User: The target is a DNA-binding helix-turn-helix domain-containing protein from Nitrospirota, possibly just one domain of it: MEKEKSKLMNALEAFEKDFIISTMQTQGWSRKKTALDLGIPISTLKYKMKKLGIYESVPKRRTVKPKVL

The starting binder is a nanobody: EVQLLESGGGLVQPGGSLRLSCAASGRTSSIISMAWFRQAPGKERELVSEIKGSGKTNYADSVKGRFTISRDNSKNTLYLQMNSLKPEDTAVYYCNAVVRDGGRIFAYWGQGTLVTVSS

A model of the two together, with the target as the first chain:
């Protein structure tokens, strides 16, 4: 029987989620810079973002509005 | 989903002013914060200013006192008033919205508007 997450675990995850989002903001949404600032490997940051449901929109290949440098 | 469209960029002399606009459409009631970012050639994207749903604002040190972020909720439009512009402000400026959709957080980006500060 799987245990439901405790009230404490939910609060810690909410804090972690908000902290990661705030750090992403200050680091220009760069995963590399954010991971360095948090002091964790980039693979750990990617895992945490997926687990916490944090996503960034990306350009789609089929869009007719390509990015021009 | 939220769509963002920036406008108001252009060429301006040092000391000049510009006002950037970002029109938001779609599920705009789900937006929990909006921000302006910029990316200069050869540099990484950086936060310029953000405004939270509460109205609280934050600015990068390099733009404090010169730039003002604001939002018109009736028009779902984010603004950046840029005064006393300097050559180092030259960049593509991007509108950003952070959206809560149930238990998920999405960051949406506009296509950018170019600001060139040059004599």
């Amino acid at each position: 029987m799987e245990k439901e997450k405790s009230k404490l675990m939910n609060a810690l995850e909410a804090f972690e989620k908000d902290f990661i989002i705030s750090t992403m903001q200050t680091q220009g949404w760069s995963r590399k810079k954010t991971a360095l600032d948090l002091g964790i490997p980039i693979s750990t940051l990617k895992y945490k973002m997926k687990k916490l449901g944090i996503y960034e929109s990306v350009p789609k290949r089929r869009t007719v509005k390509p990015k021009v440098l | 989903e939220v769509q963002l469209l920036e406008s108001g960029g252009g060429l301006v002399q040092p000391g000049g002013s510009l006002r950037l606009s970002c029109a938001a459409s779609g599920r705009t009631s789900s937006i929990i914060s909006m921000a302006w970012f910029r990316q200069a050639p050869g540099k990484e994207r950086e936060l310029v200013s953000e405004i939270k749903g509460s109205g609280k604002t934050n600015y990068a040190d390099s733009v404090k006192g010169r730039f003002t972020i604001s939002r018109d909720n009736s028009k779902n439009t984010l603004y950046l008033q840029m005064n006393s512009l300097k050559p180092e402000d030259t960049a593509v400026y991007y509108c950003n919205a952070v959206v809560r959709d149930g238990g998920r957080i999405f960051a949406y980006w506009g296509q950018g508007t170019l600001v060139t500060v040059s004599s």

How does it sit?

Advisor: Numbering sequentially along each chain, the binder's CDR3 pairs backbone to backbone with target Gly53, Tyr55 and Ser57, while its Ile105 rests against target Lys17 and Ile21. Framework Phe37 and Trp109 lie against target Trp29. Binder Glu44 and Arg45 form salt bridges with target Lys33 and Glu56, and binder Glu50 hydrogen-bonds to target Gln25. Every structure and binding effect here comes from computation, not experiment.

User: What does the first trial, R100W in CDR3, do?

Advisor: Predicted binding is weaker. Arg100 sits near the like-charged target Lys17. Tryptophan removes that pairing but finds no lasting contact, and the contacts do not explain the decline.

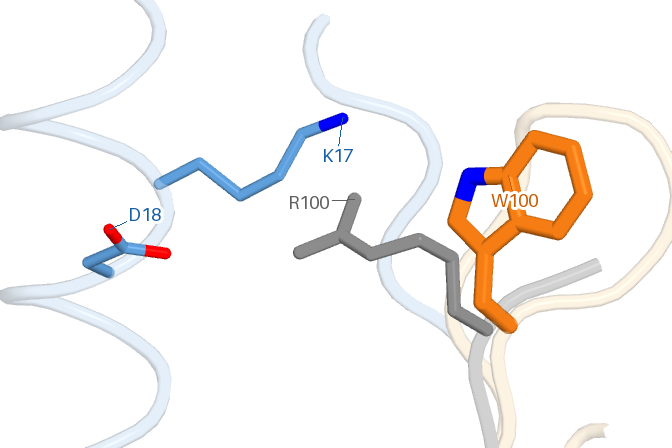
R100W near target Lys17 and Asp18, with the old side chain gray, the new one orange and target residues blue. Throughout, dashed lines are the polar contacts of just the one model drawn; some don't hold up in repeat predictions, and the text doesn't count them.

User: What about S54N in CDR2 with A107E in CDR3?

Advisor: The modelled interface deteriorates sharply, leaving no reliable binding pose. Binder Ser54 has no persistent contact, whereas Ala107 nestles against target Trp29 and Glu56. A glutamate there could crowd the site and repel Glu56, though neither mutation is isolated.

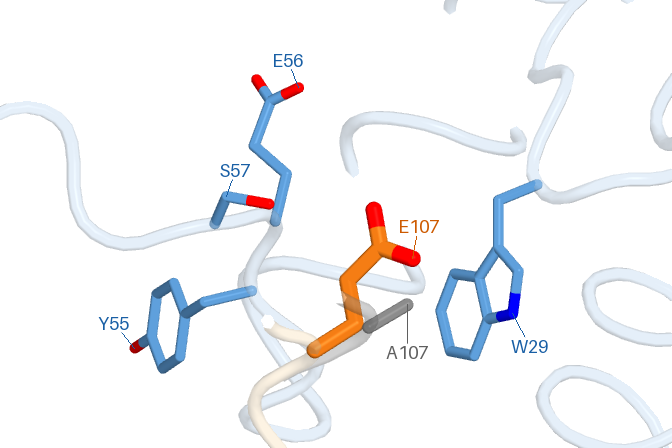
A107E with target Trp29, Tyr55, Glu56 and Ser57.

User: And R100K?

Advisor: It ranks about level. Lysine keeps the positive charge but no longer stays near target Lys17, so that proximity seems to cost little.

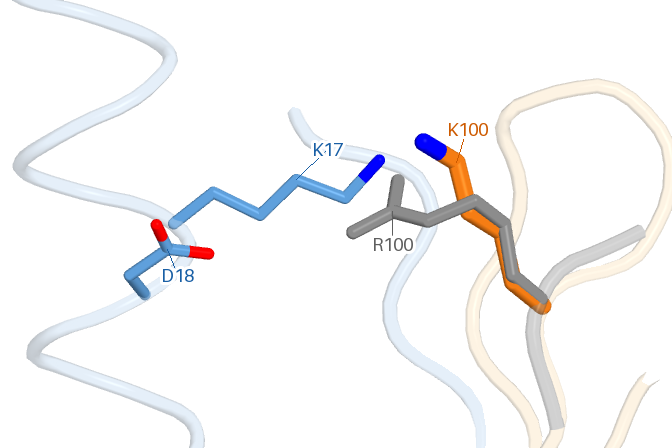
R100K near target Lys17 and Asp18.

User: How do V98N and G103D, both in CDR3, fare?

Advisor: Predicted binding is essentially unchanged. Asn98 grazes target Gln25 and Trp29, as valine does. Asp103 keeps glycine's backbone hydrogen bond to target Lys17 without adding a salt bridge, and binder Arg100 leaves that lysine's vicinity.

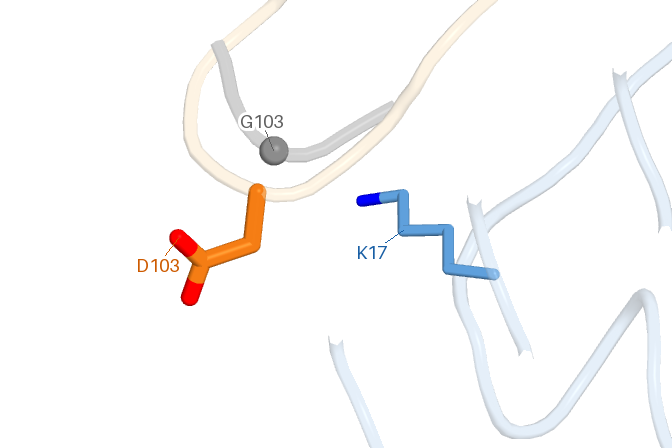
G103D beside target Lys17.

User: S33N in CDR1 with F106I in CDR3?

Advisor: The ranking hardly moves. Binder residue 33 only brushes target Gln25 either way. Isoleucine replaces phenylalanine against target Tyr55, suggesting that this contact does not need an aromatic ring.

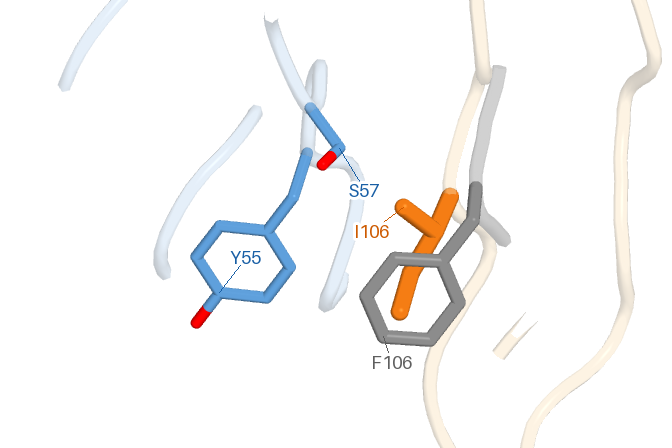
F106I with target Tyr55 and Ser57.

User: R104D and Y108V, in CDR3?

Advisor: The modelled interface improves, and this pair becomes the incumbent. Asp104 lies against target Tyr55 as arginine did. Val108 gives up tyrosine's contact with target Ser57 and skims Val58, which binder Phe106 now reaches too. The Arg45 salt bridge and binder Ala107's backbone pairing with Ser57 are lost, while Trp109's hydrogen bond shifts to target Glu56's backbone. Less positive charge may suit this lysine-rich target, but neither mutation can be credited alone.

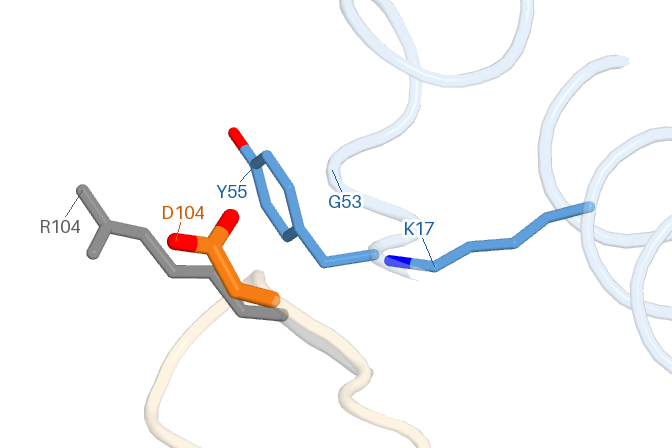
R104D with target Lys17, Gly53 and Tyr55.

User: N96D with F106R?

Advisor: That ranks far worse, with no dependable pose. In the incumbent, Asn96 lightly touches target Gln25 and Trp29, and Phe106 covers target Tyr55 and Val58. Either new charge might be costly to bury.

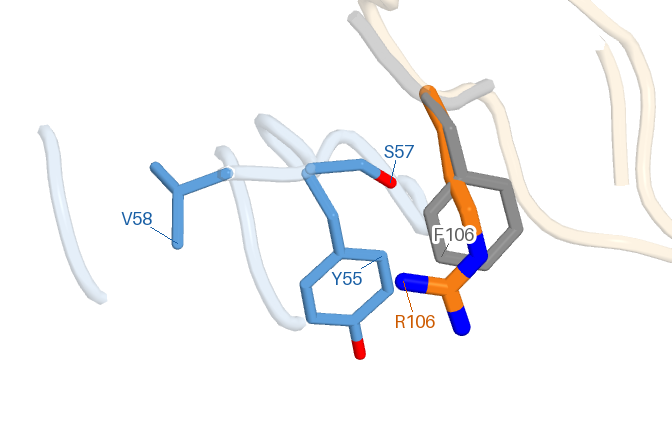
F106R with target Tyr55, Ser57 and Val58.

User: What does V98L do?

Advisor: Predicted binding is stronger, so Leu98 is carried forward. Still touching only lightly, it reaches target Ile21 as well as Gln25 and Trp29, plausibly filling a mostly hydrophobic space better. The binder's Arg45 salt bridge and Ala107 pairing with Ser57 return, and Asp104 meets target Gly53, though Phe106 leaves Val58.

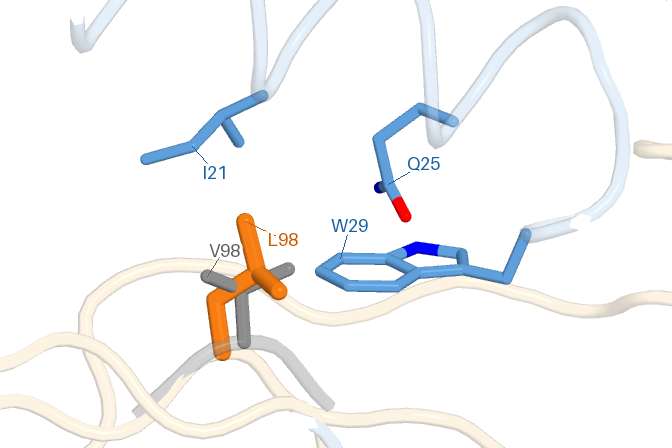
V98L with target Ile21, Gln25 and Trp29.

User: And A107L?

Advisor: The modelled interface deteriorates. Leucine still contacts target Trp29 and Glu56 but loses the backbone pairing with Ser57. Binder Arg45 and Trp109 both lose hold of Glu56, suggesting that the extra bulk disturbs this corner.

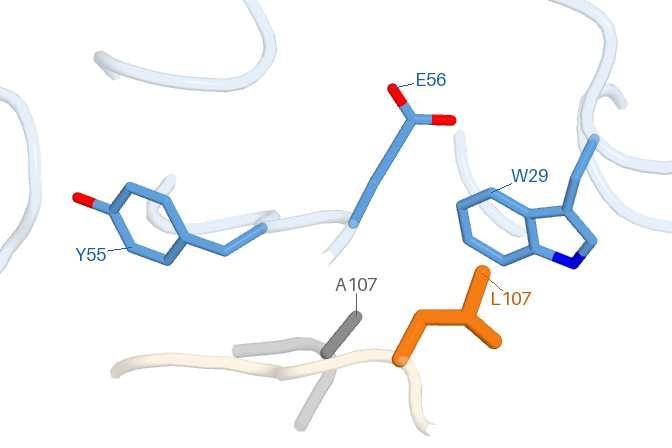
A107L with target Trp29, Tyr55 and Glu56.

User: D104Y together with I105F?

Advisor: Predicted binding is much weaker. Both rings keep their predecessors' contacts, Tyr104 with target Gly53 and Tyr55, and Phe105 with Lys17 and Ile21. However, binder Gly103 loses its hydrogen bond to Lys17. Added bulk may shift the loop, but either mutation could be responsible.

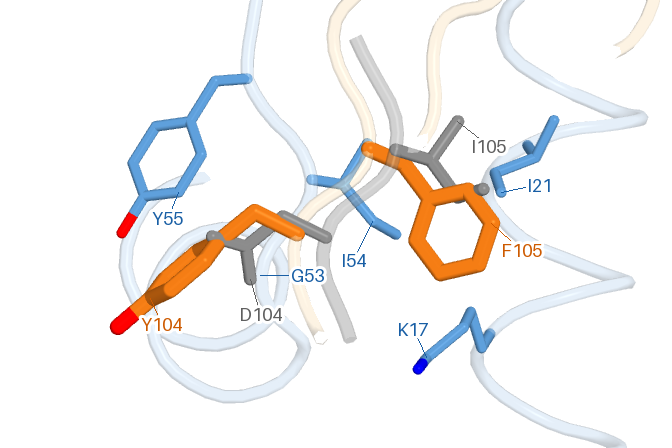
D104Y and I105F with target Lys17, Ile21, Gly53, Ile54 and Tyr55.

User: How does G103Y do?

Advisor: It ranks better and joins the incumbent. Tyrosine retains the backbone hydrogen bond to target Lys17, lays its ring against Leu52 and Gly53, and hydrogen-bonds to Glu13. A ring tipped with a hydroxyl appears well matched to this patch, which glycine cannot cover.

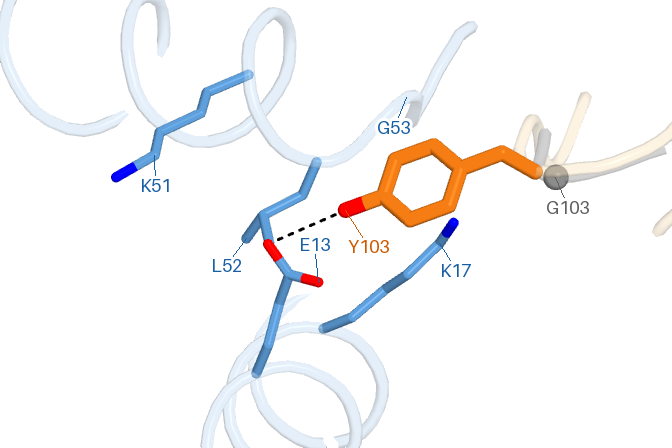
G103Y with target Glu13, Lys17, Lys51, Leu52 and Gly53.

User: L98F?

Advisor: The modelled interface deteriorates badly. Phenylalanine presses on target Ile21, Gln25 and Trp29, which leucine only brushes. Closer contact need not mean better fit, and the rigid ring is probably too large.

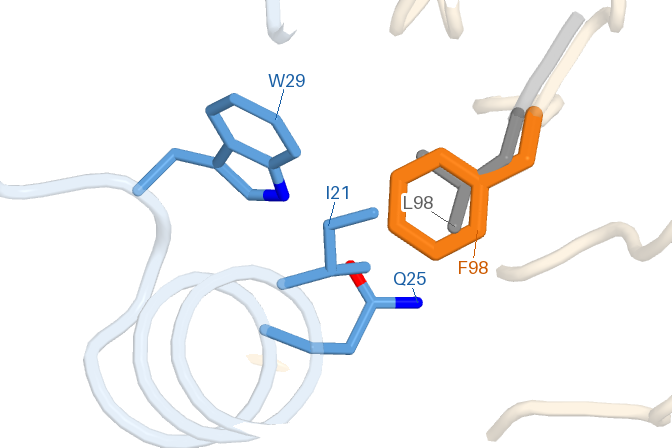
L98F with target Ile21, Gln25 and Trp29.

User: What about A107L now that Tyr103 is present?

Advisor: Again, predicted binding is weaker. The backbone pairing with target Ser57 goes, as do the bonds from binder Arg45 and Trp109 to Glu56. A new salt bridge from binder Asp101 to target Arg62 does not compensate.

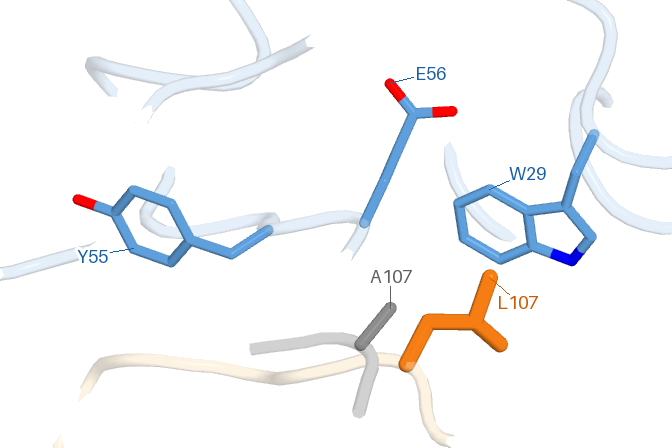
A107L with target Trp29, Tyr55 and Glu56.

User: And L98P?

Advisor: This ranks worse. Proline no longer reaches target Ile21, and the framework loosens: Phe37 leaves target Trp29, Leu47 leaves Gln25, and Arg45 loses its salt bridge. Proline's constrained backbone may reshape the base of CDR3.

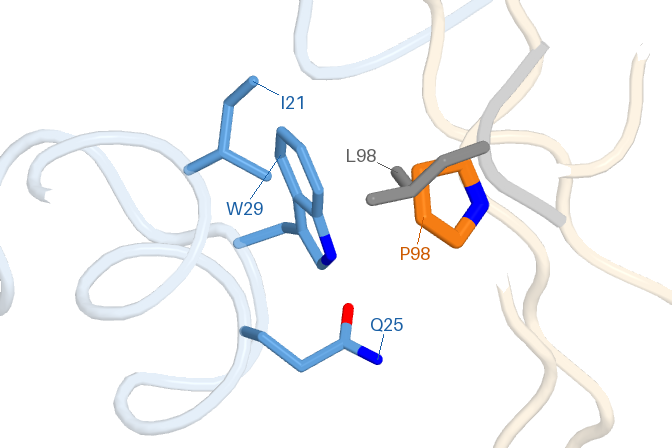
L98P with target Ile21, Gln25 and Trp29.

User: I105V?

Advisor: Predicted binding holds about steady, and Ile105 stays. Valine, smaller but also beta-branched, preserves the contact with target Ile21 and the backbone bonds to Gly53 and Tyr55.

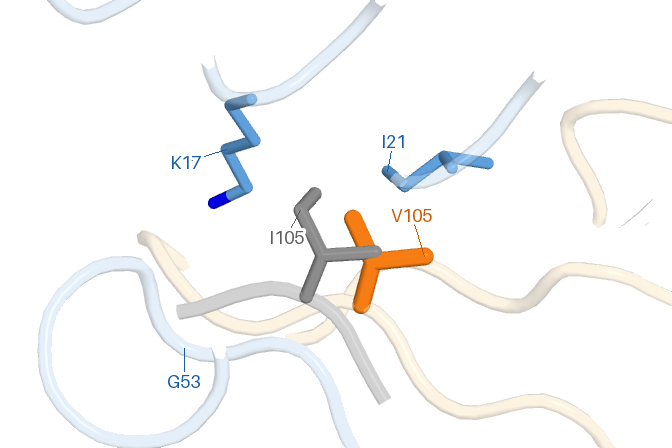
I105V with target Lys17, Ile21 and Gly53.

User: I105L?

Advisor: The modelled interface deteriorates. Leucine keeps those contacts and also touches target Lys17, while binder Leu47 loses Gln25. Since valine is tolerated, beta-branching, which favors an extended backbone, may matter here.

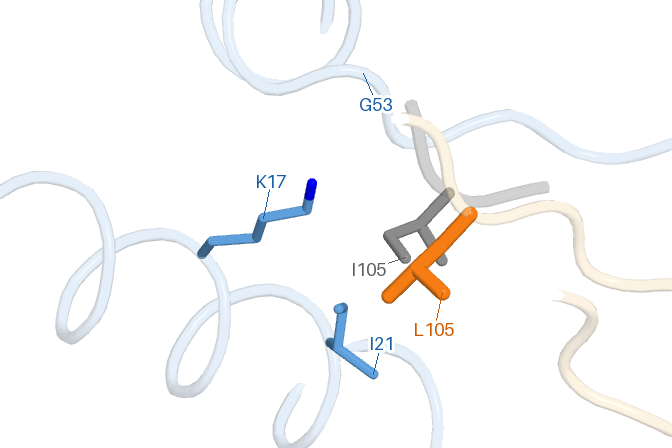
I105L with target Lys17, Ile21 and Gly53.

User: I105Y?

Advisor: It ranks below the incumbent. Tyrosine rests on target Lys17 and Ile21 with the backbone pairing intact. No lost contact explains the result, though it fits a preference for compact, beta-branched residues.

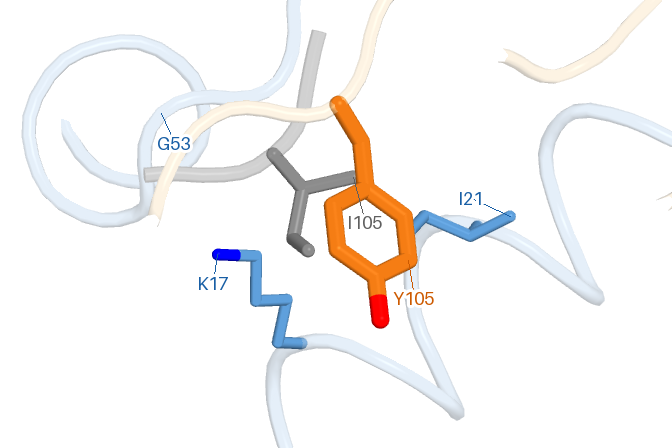
I105Y with target Lys17, Ile21 and Gly53.

User: L98Y?

Advisor: Predicted binding is far weaker. Like phenylalanine, tyrosine bears on target Ile21, Gln25 and Trp29. The binder also loses Ala107's pairing with Ser57 and the Arg45 and Trp109 bonds to Glu56, consistent with a ring wedging the surfaces apart.

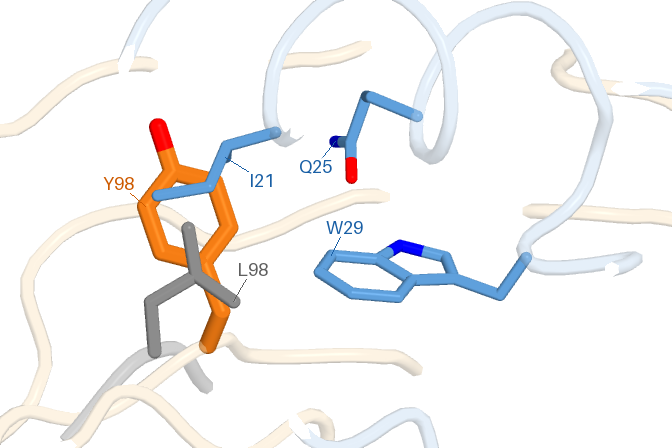
L98Y with target Ile21, Gln25 and Trp29.

User: Which design comes out best?

Advisor: The incumbent carrying V98L, G103Y, R104D and Y108V ranks far better than the start, and its interface is confidently predicted: EVQLLESGGGLVQPGGSLRLSCAASGRTSSIISMAWFRQAPGKERELVSEIKGSGKTNYADSVKGRFTISRDNSKNTLYLQMNSLKPEDTAVYYCNALVRDGYDIFAVWGQGTLVTVSS

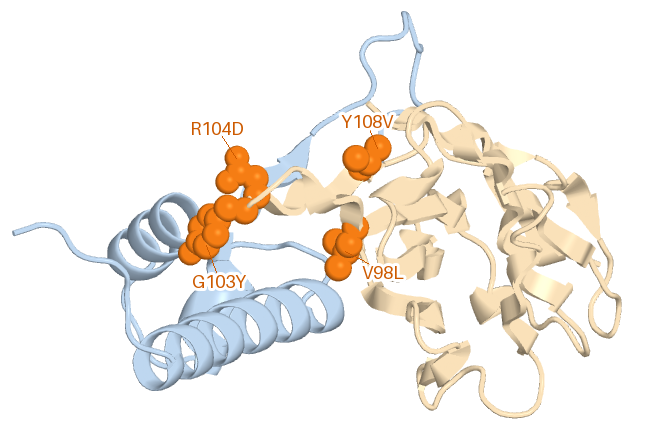
The final complex, with the target pale blue, the binder pale orange and side chains that differ from the start as orange spheres.

User: What does this target want from a binder?

Advisor: The predictions favor a CDR3 whose residues 105 and 107 pair with the target backbone at Gly53, Tyr55 and Ser57. Around it, framework Phe37 and Trp109 cover target Trp29, Glu44 and Arg45 meet the opposite charges of Lys33 and Glu56, and Leu47 and Glu50 engage Gln25.

Among the binder side chains tried, they favor leucine at 98, tyrosine at 103 to reach target Glu13 and Leu52, isoleucine or valine at 105, a hydrophobic residue at 106, and small alanine at 107. Asp104 and Val108 are supported only as a pair.

They disfavor rings or proline at 98, tryptophan at 100, leucine or aromatics at 105, and bulk at 107. New charges at 96, 106 or 107 are suspect, though each appears only alongside another mutation. Extra size seems to pay on the open patch beside 103, but not where the loop already fits snugly.